Scientist: The binder covers a patch of an acyl-CoA thioesterase from Planctomycetia, made up of an exposed strand edge, a neighbouring helix and nearby loops.

The target is: MKGVKMLTHRVQLRIFDTDMLGHCHHLGPAMWFEEARNEIFEIFDPEMSREGWNLILVRMELDFKERIQFTQREIEVRTWISHLGRSSLHVSHGAYLKDGTCAALGGVAMVYFDFKAQKPMVIPESIREKLLQHLDENCPYRLRSEK

The starting binder is: MSLEERAIEILERFLKKVEEYRKEGLSPEEIAEKLQEDFEGEAEISLDPDDDALFTLTVGGVEIDVHLPPQ

Predicted starting complex, target first:
């Protein structure tokens, strides 16, 4: 029943998508998670203008769980909003192998920000309403900074 | 370049460097020292005193926690 709260994005692994060091099981998640956040950014600005997002990244967390081997395997990126404040939000992610194994977890904290006034703004109700559709207080990862 | 794009670019270089140093057999403390030199002027890097696989990077005011598998 909660599939509506979770956004999904699929990544195809390629055998030679390694760096020069021969490992890539830990290098991909940051980039995969950043791309997966585009669906959230689109809520703030459907034109996907970076200036139109009005978001400042404050914190990023990455937790590498399992090696991701070079096989012809798919990665499913799952995305939730883990916290929605007045001017802030946390977006969390997980990277899952085809067999359901969680290979990595992470998230970001962002602040809705007026770059002209140099201060936080309240998230408009029209945007908040859309963000609430993806809010999942029971998602698998919450930022450590929330201790 | 956005702050997030810059932070991810530095993070990618960080991860590659950690992998290199681990293959060379450096200790977590030696890796942290080398990384502090490698990223001087670009990022502040610290190793958690109680978890030798947890690094914190600060890039232009963005704090990044990276928890790697144990060495």
């Amino acid at each position: 029943m909660k599939g509506v709260k979770m956004l999904t994005h699929r990544v195809q692994l390629r055998i030679f998508d390694t760096d020069m060091l021969g490992h890539c099981h830990h290098l991909g998640p940051a980039m995969w998670f950043e791309e997966a956040r585009n669906e959230i950014f689109e809520i703030f600005d459907p034109e996907m203008s970076r200036e139109g997002w009005n978001l400042i990244l404050v914190r990023m967390e990455l937790d590498f769980k399992e090696r991701i081997q070079f096989t012809q395997r798919e990665i499913e990126v799952r995305t939730w909003i883990s916290h929605l404040g007045r001017s802030s939000l946390h977006v969390s992610h997980g990277a899952y192998l085809k067999d359901g194994t969680c290979a990595a977890l992470g998230g970001v904290a962002m602040v809705y920000f007026d770059f002209k006034a140099q201060k936080p703004m309240v998230i408009p109700e029209s945007i908040r309403e859309k963000l609430l559709q993806h809010l999942d207080e029971n998602c698998p990862y919450r930022l450590r900074s929330e201790k | 370049m956005s702050l997030e794009e810059r932070a991810i670019e530095i993070l990618e270089r960080f991860l590659k460097k950690v992998e290199e140093y681990r293959k060379e057999g450096l200790s977590p403390e030696e890796i942290a020292e080398k990384l502090q030199e490698d990223f001087e002027g670009e990022a502040e890097i610290s190793l958690d005193p109680d978890d030798d696989a947890l690094f914190t990077l600060t890039v232009g005011g963005v704090e990044i926690d990276v928890h790697l598998p144990p060495q």

How do they meet?

Colleague: The binder's third strand pairs with the target's V58 to F64 through backbone hydrogen bonds, while its first helix lies against the target's L27, M31 and E34. All structures and outcomes here are model predictions, untested by experiment.

Scientist: Is the mutant with I8N, L11Y and E63Y worse at binding than the start?

Colleague: Yes, it is predicted to be worse. In the binder's helix, N8 trades nonpolar contact with the target's M60 for a hydrogen bond to E34, while Y11 reaches A30 and M60. On the strand, Y63 loses the salt bridge to the target's R59. The mutations' separate effects are unknown.

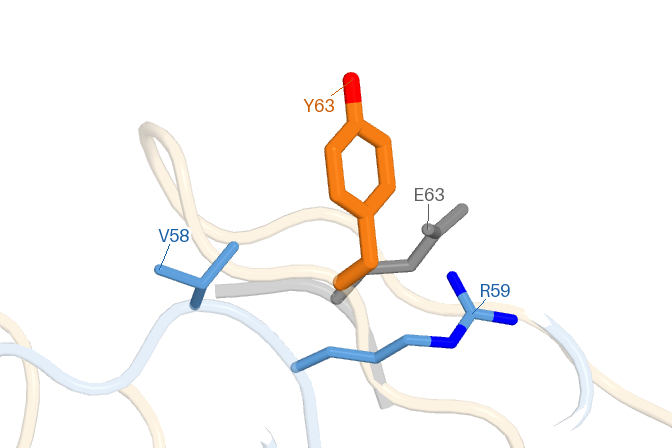
E63Y beside the target's V58 and R59, with the old side chain gray, the new one orange and target residues blue. In every panel, a dashed line is a polar contact in that particular model; only those that persist from model to model count as bonds in the text.

Scientist: Should D65E be avoided?

Colleague: Not necessarily; it's predicted to be neutral. The longer acid on the binder's strand keeps its salt bridge to the target's R59 and adds one to R144, but remains near the like-charged E61. The starting design stays.

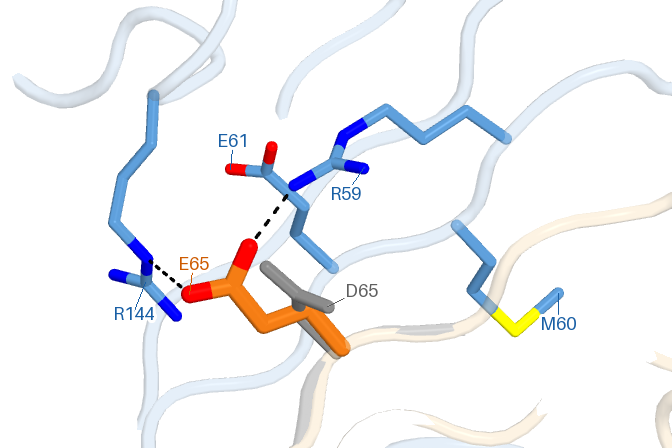
D65E with the target's R59, M60, E61 and R144.

Scientist: Do E20M and E63D make this a better binder?

Colleague: No, it's modelled as no different. The binder's helix position 20 makes no lasting target contact either way. The shorter D63 loses the salt bridge to the target's R59 and the backbone bond to V58, so these seem dispensable here.

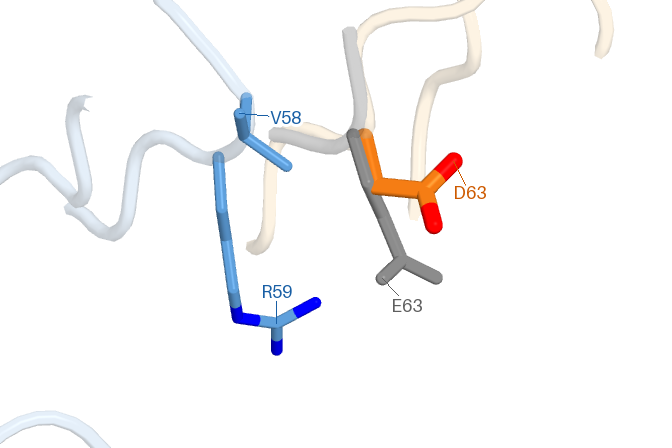
E63D near the target's V58 and R59.

Scientist: True or false: I8F with K23A would cost the binder some binding.

Colleague: False; it gains predicted binding and becomes the running best. The binder's I8 touched the target's E34 and M60, whereas F8 lies against A30 and E34. Further along the helix, A23 gives up a glancing contact with the target's L21. A broad ring may cover the target's helix better, though either mutation could contribute.

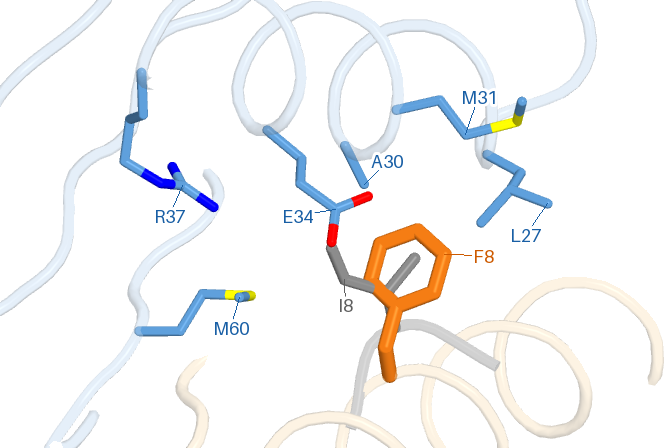
I8F among the target's L27, A30, M31, E34, R37 and M60.

Scientist: Is the P69M mutant worse than the running best?

Colleague: No, it is predicted to be better, and is carried forward. In the binder's tail, proline touched the target's H26 and F64. Methionine keeps F64 and extends along K65, E66 and R67, probably because its long, flexible side chain can follow that loop.

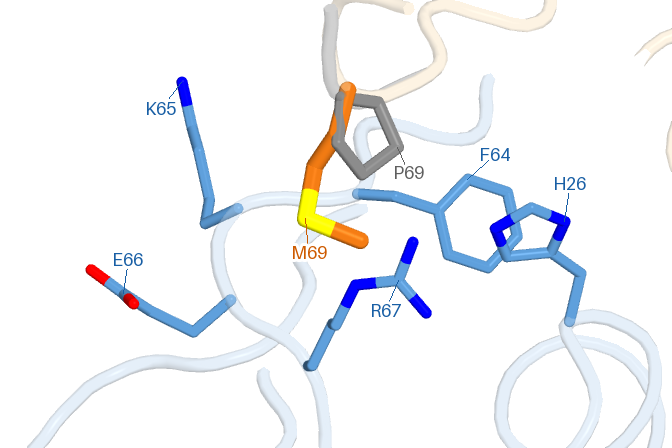
P69M with the target's H26 and F64 to R67.

Scientist: Should H67K be avoided?

Colleague: Not necessarily; the prediction is neutral, so histidine stays. Both residues on the binder's strand make backbone bonds to the target's L62 and F64 and rest against D63. Lysine forms no salt bridge with that acid.

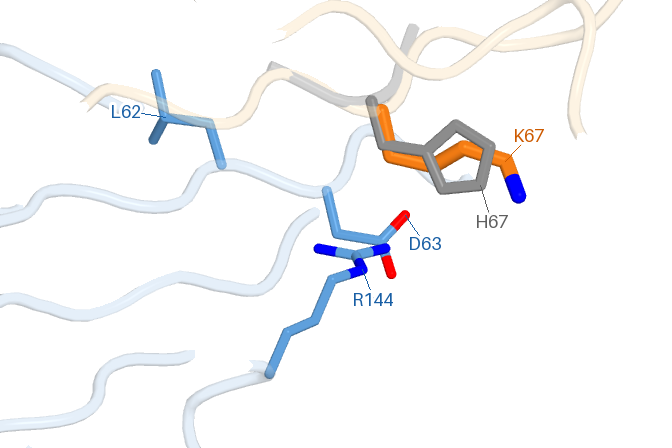
H67K near the target's L62, D63 and R144.

Scientist: Do E4R, A7R and L15F make this a better binder?

Colleague: Yes, in the prediction they do, and this is the new running best. All lie in the binder's helix. R4 replaces an acid that touched the target's L57 and forms a salt bridge with E34. R7 reaches L57, which alanine did not. F15 keeps leucine's contacts with the target's H26 and L27 and adds F64. Charge pairing and fuller nonpolar contact could both help.

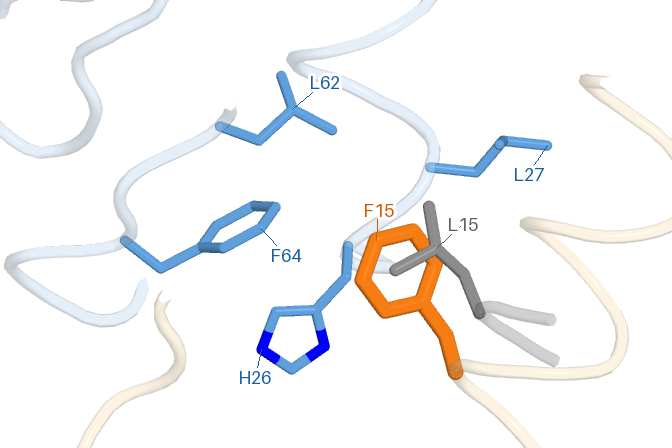
L15F among the target's H26, L27, L62 and F64.

Scientist: True or false: R7Y, F8K and H67Y together would cost binding.

Colleague: True, much of the predicted binding is lost. The binder's Y7 hydrogen-bonds to the target's E34, and Y67 keeps histidine's contacts. K8 gains a salt bridge to E34 but leaves L27 and A30, and the binder's M69 comes off the target's loop. Putting a charge on a nonpolar patch is a plausible cause, though it is not isolated.

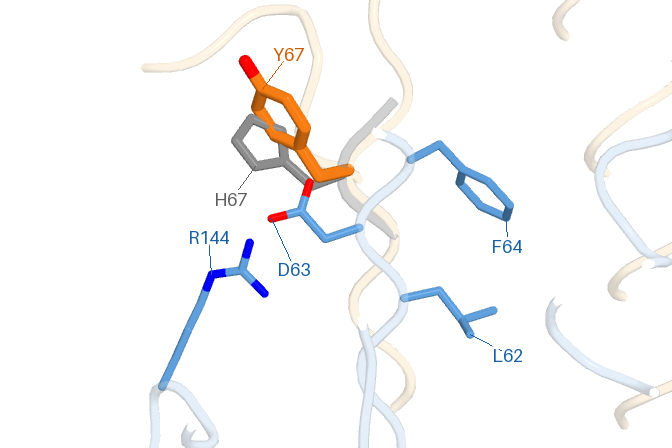
H67Y beside the target's L62, D63, F64 and R144.

Scientist: Is the mutant with F8M and M69P worse than the running best?

Colleague: Yes, it is computed to be worse. The binder's F8 by now spans the target's L27, A30, M31 and E34, and methionine keeps only A30 and E34. P69 touches the target's F64 instead of K65 to R67. Reduced coverage at either site may be responsible.

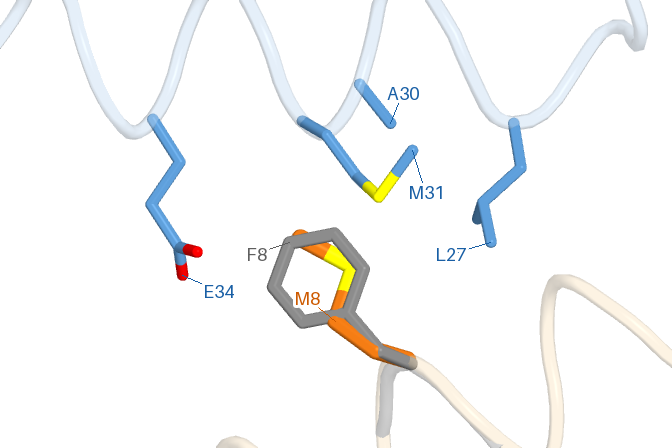
F8M against the target's L27, A30, M31 and E34.

Scientist: Should the combination of F8I, E40P and V59I be avoided?

Colleague: Not necessarily; it's modelled as neutral, and the running best stands. The binder's I8 holds the target's L27 and M31 while losing A30 and E34. Its loop position 40 and second-strand position 59 stay clear of the target. So a ring at position 8 seems not to be essential in this setting.

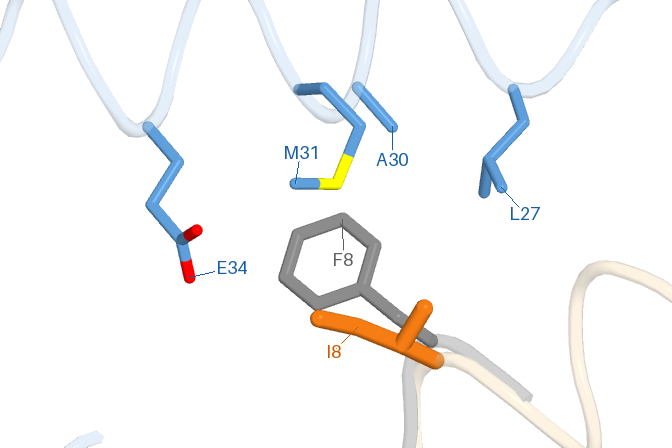
F8I against the target's L27, A30, M31 and E34.

Scientist: Do R4E and L68S make this a better binder?

Colleague: No, a worse one by prediction. Reversing the charge at the binder's position 4 removes the salt bridge to the target's E34. In the tail, leucine rested against the target's F64, whereas the small, polar serine only grazes D63 and F64. Either loss could matter.

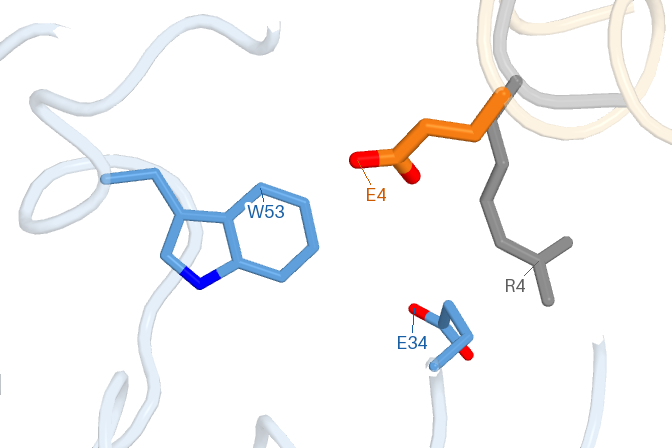
R4E with the target's E34 and W53.

Scientist: True or false: R7E, D65Y and H67I together would cost binding.

Colleague: True, and the predicted loss is large. The binder's E7 no longer reaches the target's L57. Y65 lacks aspartate's salt bridges to R59 and R144, and the binder's E63 loses its bridge to R59 too. I67 keeps the backbone pairing and also touches the target's R144. Poorer charge matching may contribute, but no single mutation can be blamed.

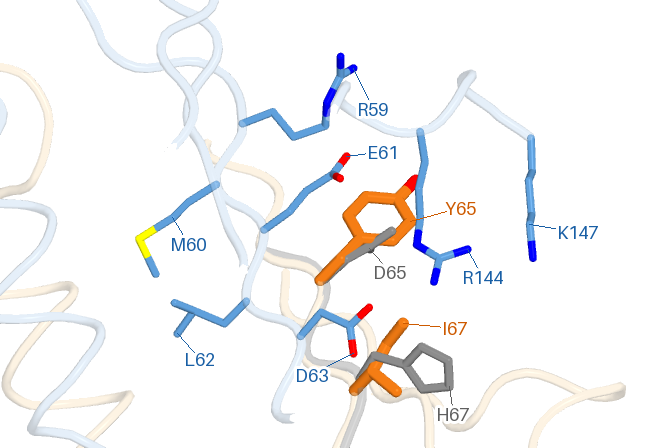
D65Y and H67I along the target's R59 to D63, with R144 and K147.

Scientist: Is the mutant with F15L, D65E and M69W worse than the running best?

Colleague: Yes, it is expected to be worse. The binder's L15 and E65 keep much the same partners as before. W69 touches the target's H26, F64 and R67 but leaves K65 and E66. Since D65E alone was neutral earlier, the smaller leucine or the bulky tryptophan seems the likelier cause.

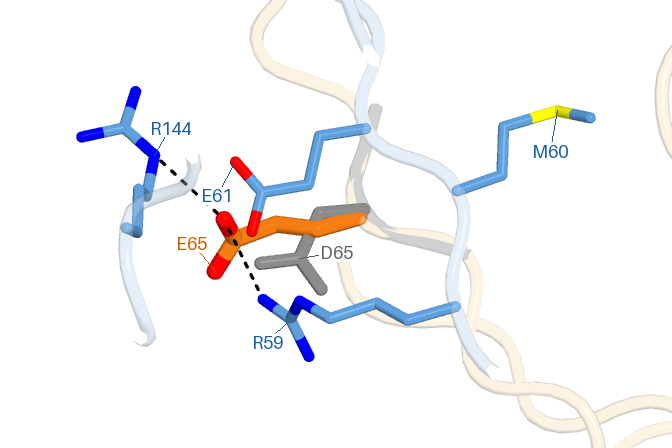
D65E beside the target's R59, M60, E61 and R144.

Scientist: Should the combination of R4I, F8L and H67N be avoided?

Colleague: Yes, predicted binding drops. The binder's I4 still touches the target's E34 but cannot pair with its charge, though the binder's R7 takes up that role. L8 keeps the target's A30 and M31 but loses L27 and E34, while N67 adds a hydrogen bond to D63. The new polar contacts apparently fail to offset the losses.

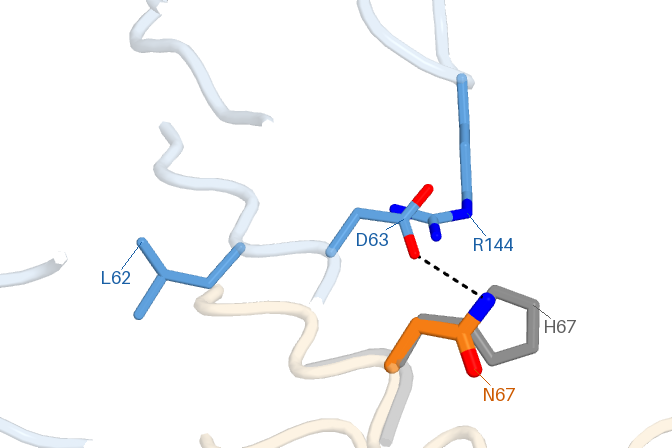
H67N near the target's L62, D63 and R144.

Scientist: Do D65S and M69P make this a better binder?

Colleague: No, it's predicted to be no different, so neither is kept. The binder's S65 retains the backbone pairing and loses the salt bridges to the target's R59 and R144, but also removes a negative charge beside E61. P69 again swaps the target's loop for F64, while the binder's Q71 reaches R67. These changes may offset each other, but the contacts don't settle why methionine is dispensable here.

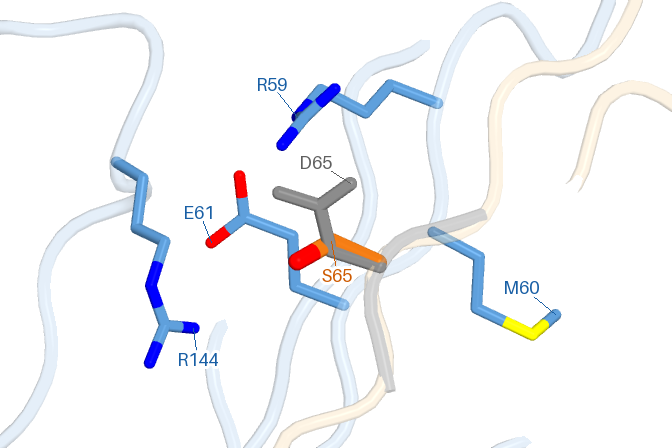
D65S with the target's R59, M60, E61 and R144.

Scientist: True or false: H67K would cost the current running best some binding.

Colleague: False; predicted binding is retained, without a gain. As before, the binder's lysine matches histidine's backbone bonds to the target's L62 and F64 and its contact with D63.

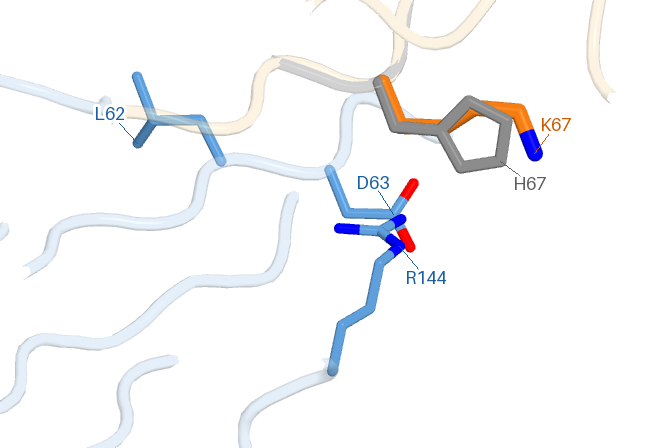
H67K beside the target's L62, D63 and R144.

Scientist: Is the H67L mutant worse than the running best?

Colleague: No, it is modelled as equivalent, and histidine stays. Nonpolar leucine preserves the same contacts, suggesting that the binder's position 67 works mainly through its backbone.

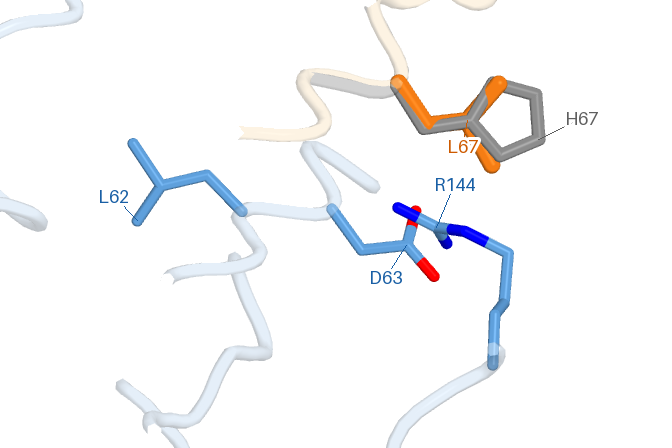
H67L beside the target's L62, D63 and R144.

Scientist: Which design is best overall?

Colleague: The one carrying E4R, A7R, I8F, L15F, K23A and P69M. It is predicted to bind far better than the start, with a confidently modelled interface.

Its sequence is: MSLRERRFEILERFFKKVEEYRAEGLSPEEIAEKLQEDFEGEAEISLDPDDDALFTLTVGGVEIDVHLMPQ

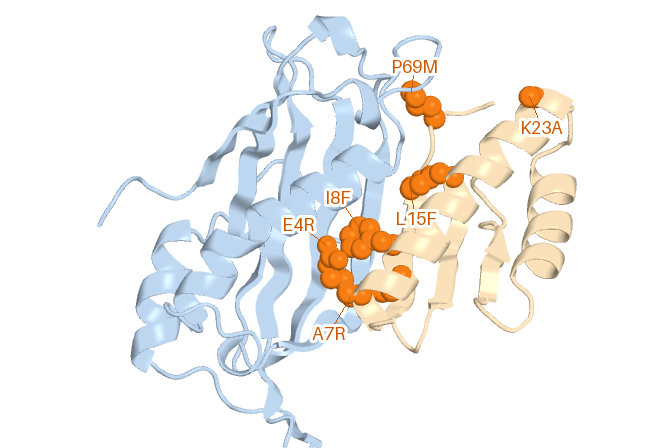
The final complex, with the target pale blue, the binder pale orange and side chains that differ from the start as orange spheres.

Scientist: What does this target want from a binder?

Colleague: The predictions favor a strand, binder positions 63 to 67, paired with the target's exposed edge. Its side chains have some freedom: aspartate, glutamate or serine at 65, and histidine, lysine or leucine at 67.

In the binder's helix, they favor arginines at 4 and 7, near the target's E34 and L57, and phenylalanines at 8 and 15, covering L27, A30, M31 and F64. Isoleucine can also serve at 8. In the tail, they favor leucine at 68 against the target's F64 and methionine at 69 along its loop, the only mutation to help on its own, though proline is tolerated there alongside S65.

They argue against acids at binder positions 4 and 7, polar residues at 8 or 68, and bulky aromatics at 65 or 69. Those warnings all come from combined mutations, so each is tentative.